Client: My target is a peptidase inhibitor from Streptomyces, possibly just one domain of it. The site is an exposed strand with its neighboring loops, and the binder is an 81-residue minibinder.

Target: MRFGKGAALVVASLALTTGTLAGPAWSAPAGSNDNSQASVDGVDGVPARGDGGDCAYGRLCLYTQPNFKGTRFDLYVCNDYRLVQWNGAGSAWNNQTVGTAASFKNRLFTVIDTIPGREVNGTIHGFSSYNFAPVWYAYNC

Starting binder: DDDDNTEVAYFYDKVNGNPTLLLMKKDDDGKTTYLTVSNKDGKTKVTISDDDDDDDKVSITLPLLSEKQMKALFEKLAKLI

The predicted pose of the binder on its target:
């Protein structure tokens, strides 16, 4: 974050109009990303660290923002996890075991995308940006 | 293996069609060095950062590399850190 405090002050001498303080909504609303209300049934979200390294071994991790930012959901037990209100771009880190792929499925359980499992040489795979809008389920088996 | 404390990841930006290679290497003092090589906007960007420094990253921008060239560059840089 490269600005000081309360951009409001900084705007003072520049272009800010007067008694308008106002307050209103010229800035982007809180939660303006398309996944601001996204959740995964049966899984608690936690704040993402923001660099992707917070996905623990053995998990498929889904993030509500691209580049492993926003809220992280860790999928461990093998299941078709229901994604709720995922309406835009997020990210995913497949830190599961060697060869354990992840699948994204639509409403009809049709696989529409996959993330390869960890390679034998240890290389992890994921999506740094992915449009989750058509995804109803994440399958971590 | 365990002694190297090195993790490598390949990430794909499915929205823009751009790959990224990431290496995280922890040394004996517990410091982690991050190396990334990514394609974006017709260019290849290399970044190196360290978790015990301030938040600044050192980065350079190169002409766009093929995925094969990215992997080759990544492997060479990984040996240097």
């Amino acid at each position: 974050m490269r600005f000081g405090k309360g951009a409001a002050l900084v705007v003072a001498s520049l272009a800010l109009t007067t008694g308008t303080l106002a307050g209103p909504a010229w800035s982007a609303p809180a939660g303006s990303n398309d996944n601001s209300q996204a959740s995964v049934d049966g899984v608690d979200g936690v704040p993402a660290r923001g660099d992707g390294g917070d996905c623990a071994y053995g998990r498929l991790c889904l993030y509500t923002q691209p580049n492993f930012k926003g809220t992280r959901f860790d999928l461990y037990v093998c299941n078709d996890y229901r994604l709720v209100q995922w309406n835009g771009a997020g990210s995913a880190w497949n830190n599961q075991t060697v060869g354990t792929a992840a699948s994204f499925k639509n409403r009809l359980f049709t696989v529409i995308d996959t993330i390869p499992g960890r390679e034998v040489n240890g290389t992890i795979h994921g999506f740094s940006s992915y449009n989750f809008a058509p995804v109803w389920y994440a399958y971590n088996c | 293996d365990d002694d190297d404390n090195t993790e490598v990841a390949y990430f794909y930006d499915k929205v823009n069609g751009n790959p990224t290679l990431l290496l995280m290497k922890k040394d004996d003092d517990g410091k982690t060095t991050y190396l990334t090589v990514s394609n974006k906007d017709g260019k290849t960007k290399v970044t190196i950062s360290d978790d015990d420094d301030d938040d600044d990253k050192v980065s350079i921008t190169l002409p766009l590399l093929s995925e094969k060239q990215m992997k080759a560059l990544f492997e060479k840089l990984a040996k240097l850190i």

Consultant: The binder's first strand pairs with target residues I124 to S128. All structures and effects here are computed predictions, with no experiment to confirm them. Each mutant changes the binder and is compared with the baseline, the best design so far.

Client: What do V8N, K14S and V15N do together?

Consultant: V8 makes a backbone hydrogen bond with target I124. K14 forms a salt bridge with target D113, lies against F127 and Y130, and bonds to the S129 backbone, while V15 touches S129 and Y130. Predicted binding is much weaker, with no reliable pose. Losing the salt bridge and loop packing may contribute, but the mutations aren't separated.

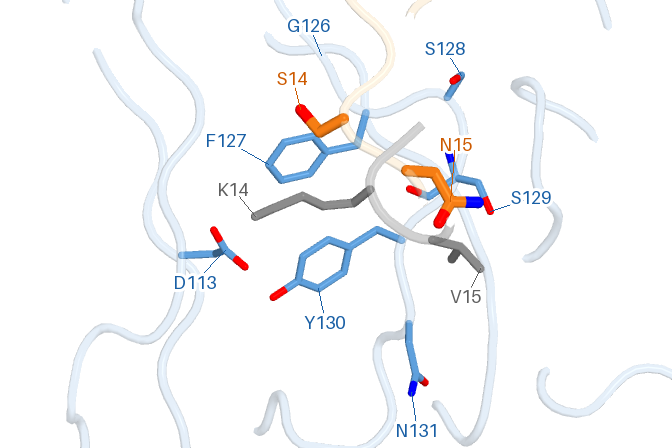
K14S and V15N near target D113 and Y130, with old side chains gray, new ones orange and target residues blue. Dashes in these pictures mark polar contacts in a single prediction; some don't hold up in repeat predictions, and the text doesn't count them.

Client: And Y12K?

Consultant: Y12 pairs through its backbone with target G126 and S128. The mutant ranks far lower and has no dependable placement. Perhaps a charge is poorly tolerated within the paired strand.

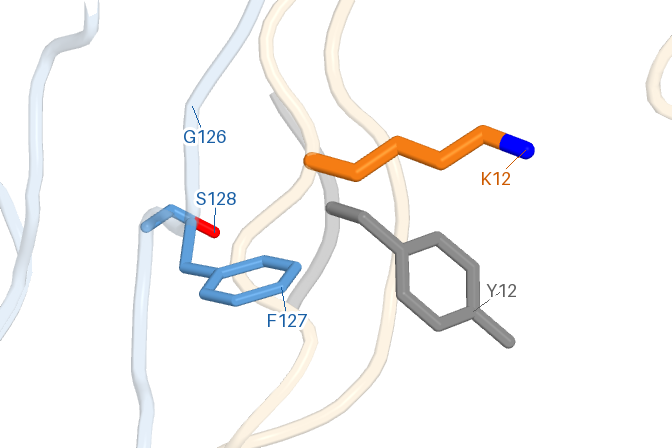
Y12K beside target G126, F127 and S128.

Client: What about D13E?

Consultant: D13 has a backbone-mediated hydrogen bond to target S128. The calculation strongly disfavors the mutation, leaving the pose uncertain. The charge is unchanged, so the extra length may be the difficulty.

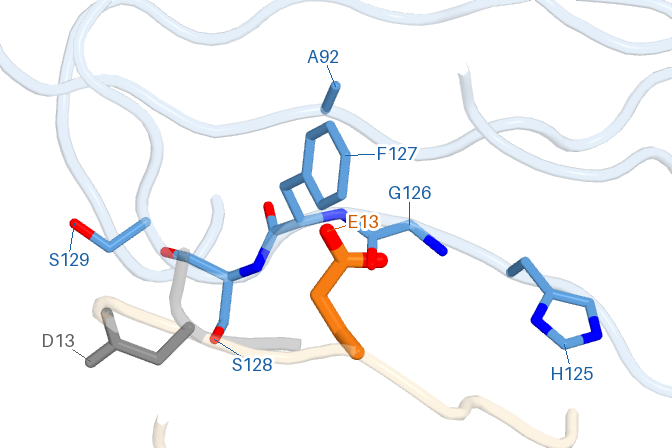
D13E near target S128 and S129.

Client: How does D2L fare?

Consultant: D2 sits in the N-terminal loop without lasting target contact. Predicted binding is stronger, and this becomes the baseline. L2 has no consistent partner either, so contacts don't explain the gain.

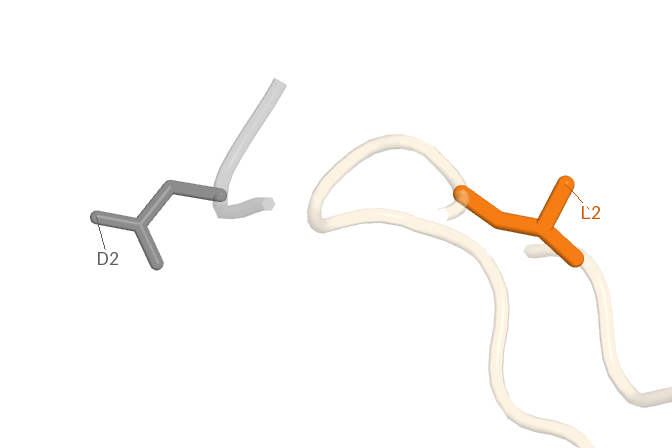
D2L, with no target residue close enough to draw.

Client: Suppose we add Y10Q, L22Q and M24L?

Consultant: Y10 pairs with the backbone of target I124 and G126 and rests on H125. In the binder's second strand, L22 grazes target W93 and M24 leans on it. The set is predicted to destabilize the complex greatly. Q10 keeps those contacts, but the binder shifts, Q22 and L24 only brush target F3, and binder F11 leaves H125. Uncovering W93 is a plausible cause.

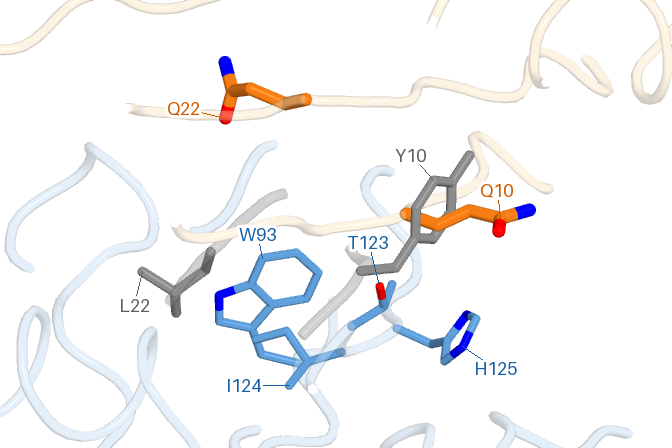
Y10Q and L22Q with target W93 and H125.

Client: And V8N, Y10W and Y12L?

Consultant: These first-strand residues bond to the backbone of target I124, G126 and S128, and Y10 also touches H125. This mutant ranks much lower. The bonds survive a shift in pose and N8 meets target T123, but W10 lacks the H125 contact. Backbone pairing alone seems insufficient, though no single mutation can be blamed.

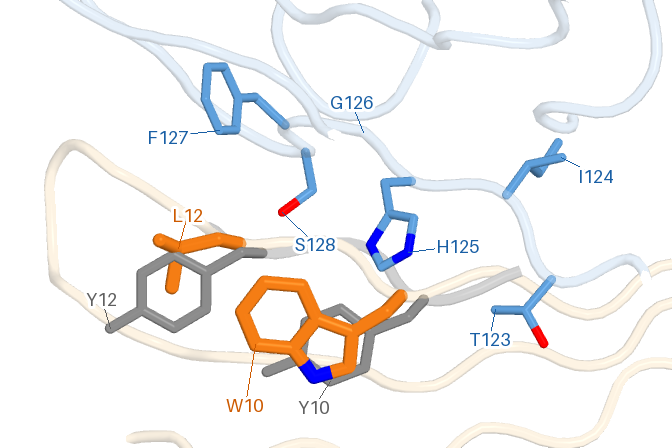
Y10W and Y12L along target T123 to S128.

Client: What does Y12K do with L2 present?

Consultant: Y12 still pairs with target G126 and S128. Predicted binding is again far weaker. K12 retains the pairing, touches target F127 and adds a bond to S128, while binder D13 loses its own. The lysine may unsettle its neighbor.

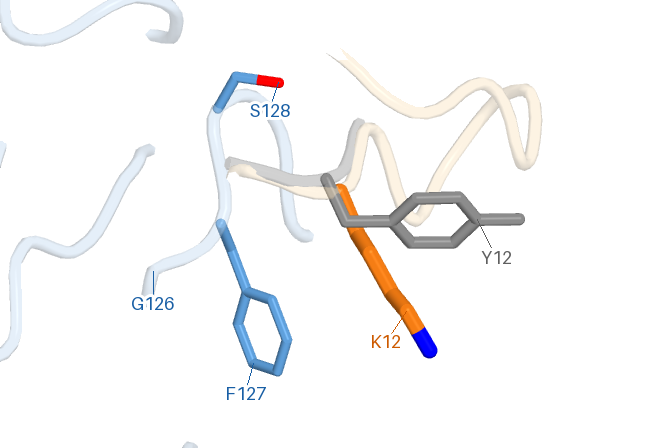
Y12K next to target G126, F127 and S128.

Client: How about E7I, D50E and D51S?

Consultant: E7, in the first strand, just reaches target I124; binder D50 and D51 have no regular partners. The calculation favors this mutant, so all three join D2L in the baseline. I7 lightly touches target W93 and I124, while E50 and S51 remain unengaged. Binder M24 gains packing against target D51 and G53, and binder Y34 against target D51. Less negative charge and a nonpolar residue near W93 could help, but the credit can't be divided.

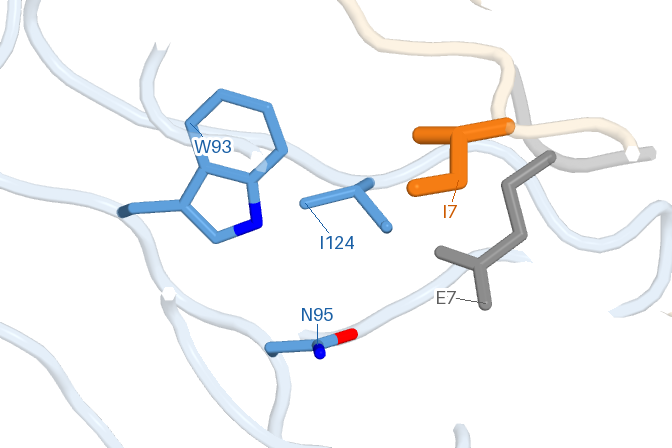
E7I near target W93, N95 and I124.

Client: And Y12K on this baseline?

Consultant: Y12 has the same backbone bonds to target G126 and S128. The mutant ranks lower, though the drop is less severe. K12 keeps them and adds another to S128. The binder moves, its I7 settling on target W93 and its V8 leaving target T123, so lysine may disturb the strand's seating.

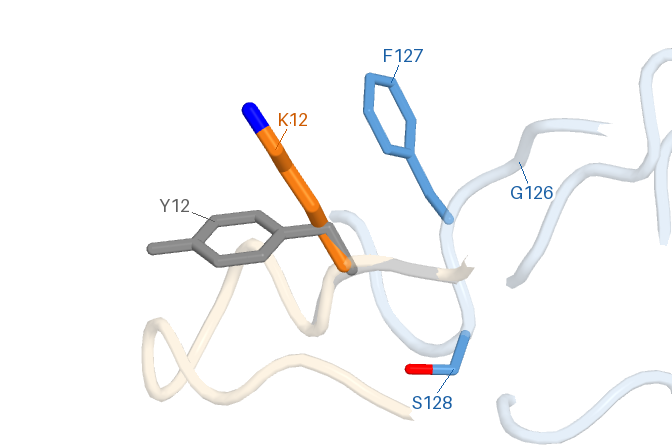
Y12K facing target G126 to S128.

Client: What if Y12K comes with V15Q and L80H?

Consultant: Besides Y12's pairing, V15 rests on target S129 and Y130, and L80, in the binder's helix, has no persistent contact. The combination is disfavored by the calculation. K12 bonds as before, H80 stays unengaged, and Q15 only skims target A89, S129 and N131. Y12K alone costs about as much, so the lost valine packing has no clear price.

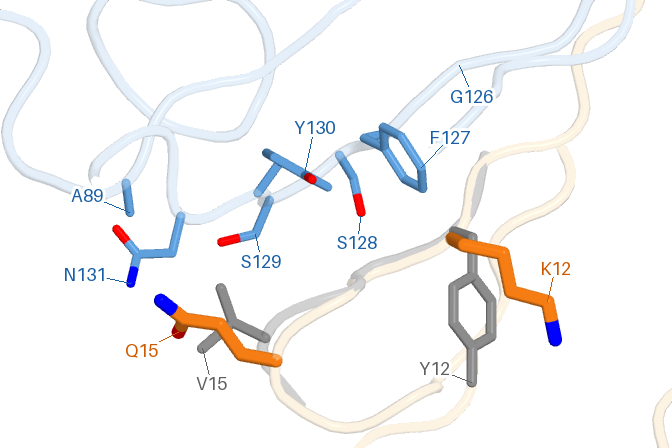
Y12K and V15Q with target G126 to N131 and A89.

Client: And F11L, Y12K and K40D?

Consultant: F11 nestles among target F68, W93, H125 and G126, Y12 pairs alongside, and K40, in the third strand, has no stable partner. Predicted binding is far weaker. L11 misses H125, K12 adds target F127 and another S128 bond, and D40 stays unengaged. As the pose moves, binder L2, I7 and A9 gain packing, but M24 leaves target D51 and G53, and Y34 loses its hydrogen bond to target D51. The drop exceeds that of Y12K alone, suggesting that the other mutations contribute in this combination.

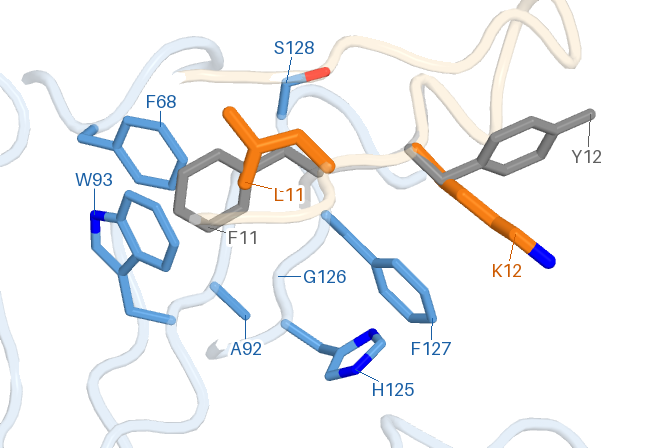
F11L and Y12K near target F68, W93 and H125 to S128.

Client: What about Y12L by itself?

Consultant: Y12's contacts are those backbone bonds to target G126 and S128. The ranking is essentially unchanged, and the baseline stays. L12 keeps both despite a shifted pose. The ring therefore seems dispensable, and lysine's problem is more likely its charge or flexibility.

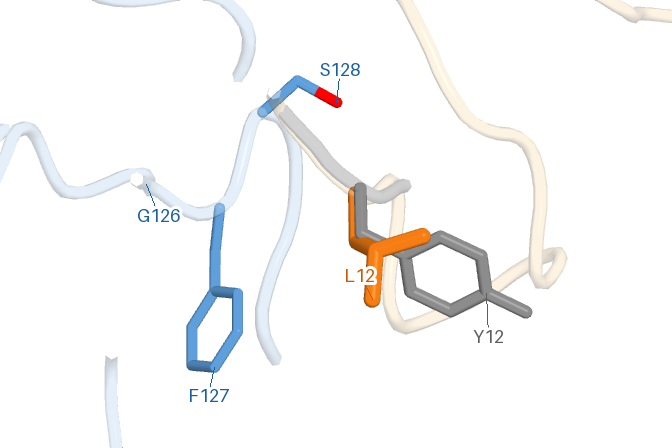
Y12L beside target G126, F127 and S128.

Client: And I60V?

Consultant: I60, in the fifth strand, has no sustained target contact. Predicted binding is about the same, so the mutation isn't kept. The pose shifts, but V60 is likewise unengaged, which probably explains the indifference.

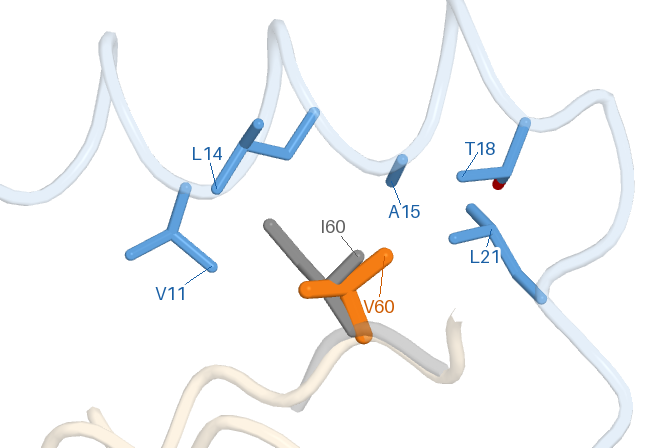
I60V with target V11, L14, A15, T18 and L21.

Client: What does A9S do?

Consultant: A9, in the first strand, sits against target I124. The mutation is predicted to destabilize the complex substantially. S9 contacts target W93 instead, and binder M24 loses target D51. A hydroxyl probably suits this nonpolar spot poorly, since burying it costs hydrogen bonds to water.

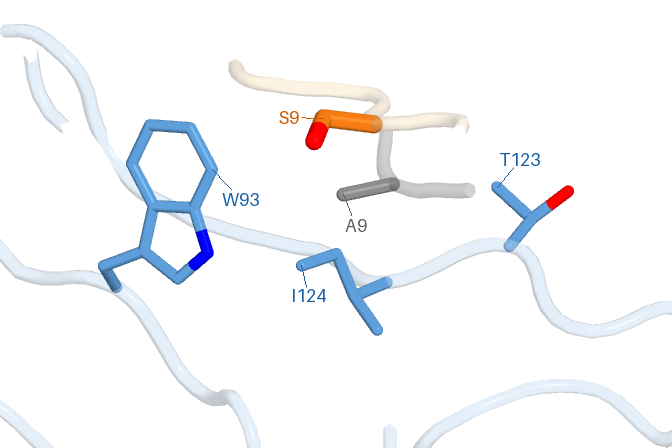
A9S near target W93, T123 and I124.

Client: How do L2V, D13E and L22I fare?

Consultant: L2 now brushes target N121, D13 bonds to target S128 and touches S129, and L22 lies on target W93. The mutant ranks far lower, with no trustworthy pose. D13E did this alone in the starting design, so it may be enough here.

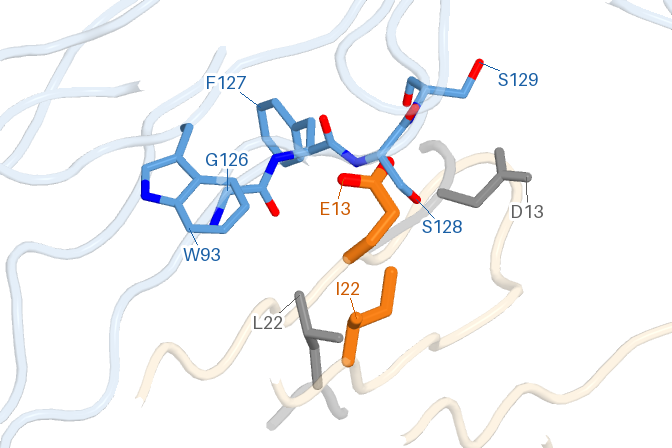
D13E and L22I with target W93, S128 and S129.

Client: And F11L alone?

Consultant: F11 contacts target F68, W93, H125 and G126. The calculation has no real preference, so the baseline stands. L11 keeps all but H125. Binder M24 loses target D51 and G53, and Y34 its hydrogen bond. Possibly compensating, binder D1 gains a salt bridge to target R49, I7 packs against target I124, and A9 against target W93.

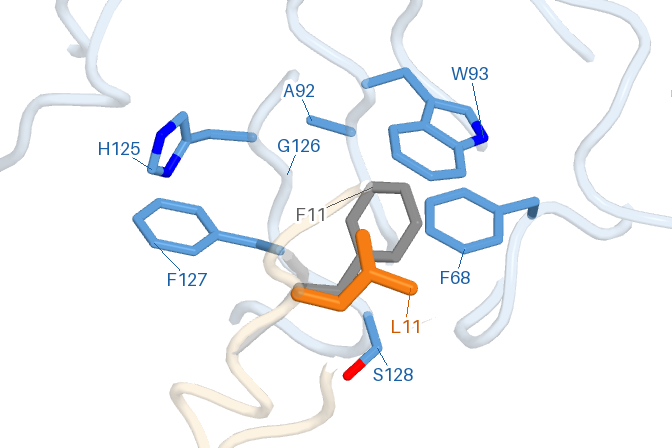
F11L among target F68, W93, H125 and G126.

Client: Which design is best overall?

Consultant: The one carrying D2L, E7I, D50E and D51S. It ranks far above the start and has a confidently predicted interface.

Final binder: DLDDNTIVAYFYDKVNGNPTLLLMKKDDDGKTTYLTVSNKDGKTKVTISESDDDDDKVSITLPLLSEKQMKALFEKLAKLI

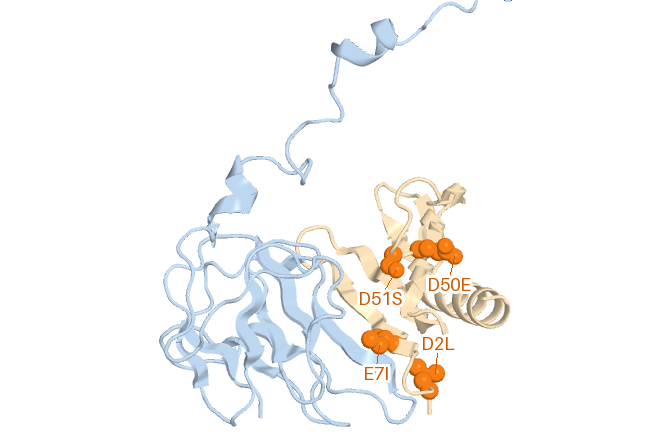
The final complex, with target pale blue, binder pale orange and side chains that differ from the start as orange spheres.

Client: So what does this target want?

Consultant: The predictions favor a strand pairing with target I124, G126 and S128 through binder positions 8, 10 and 12. They favor alanine over serine at 9 and aspartate over glutamate at 13. Position 11 takes phenylalanine or leucine against target F68 and W93, and position 12 takes tyrosine or leucine.

Around that strand, the best design has binder K14 bridging to target D113, V15 on target Y130, L22 and M24 covering target W93, and Y34 bonding to target D51. These, like V8 and Y10, look worth retaining, though none is mutated alone. Leucine at 2 is favored for unclear reasons, and isoleucine at 7 only as part of a group.

The changes to avoid, according to the calculation, are lysine at 12, a polar serine at 9 and the longer acid at 13, even where a mutant appears to add contacts.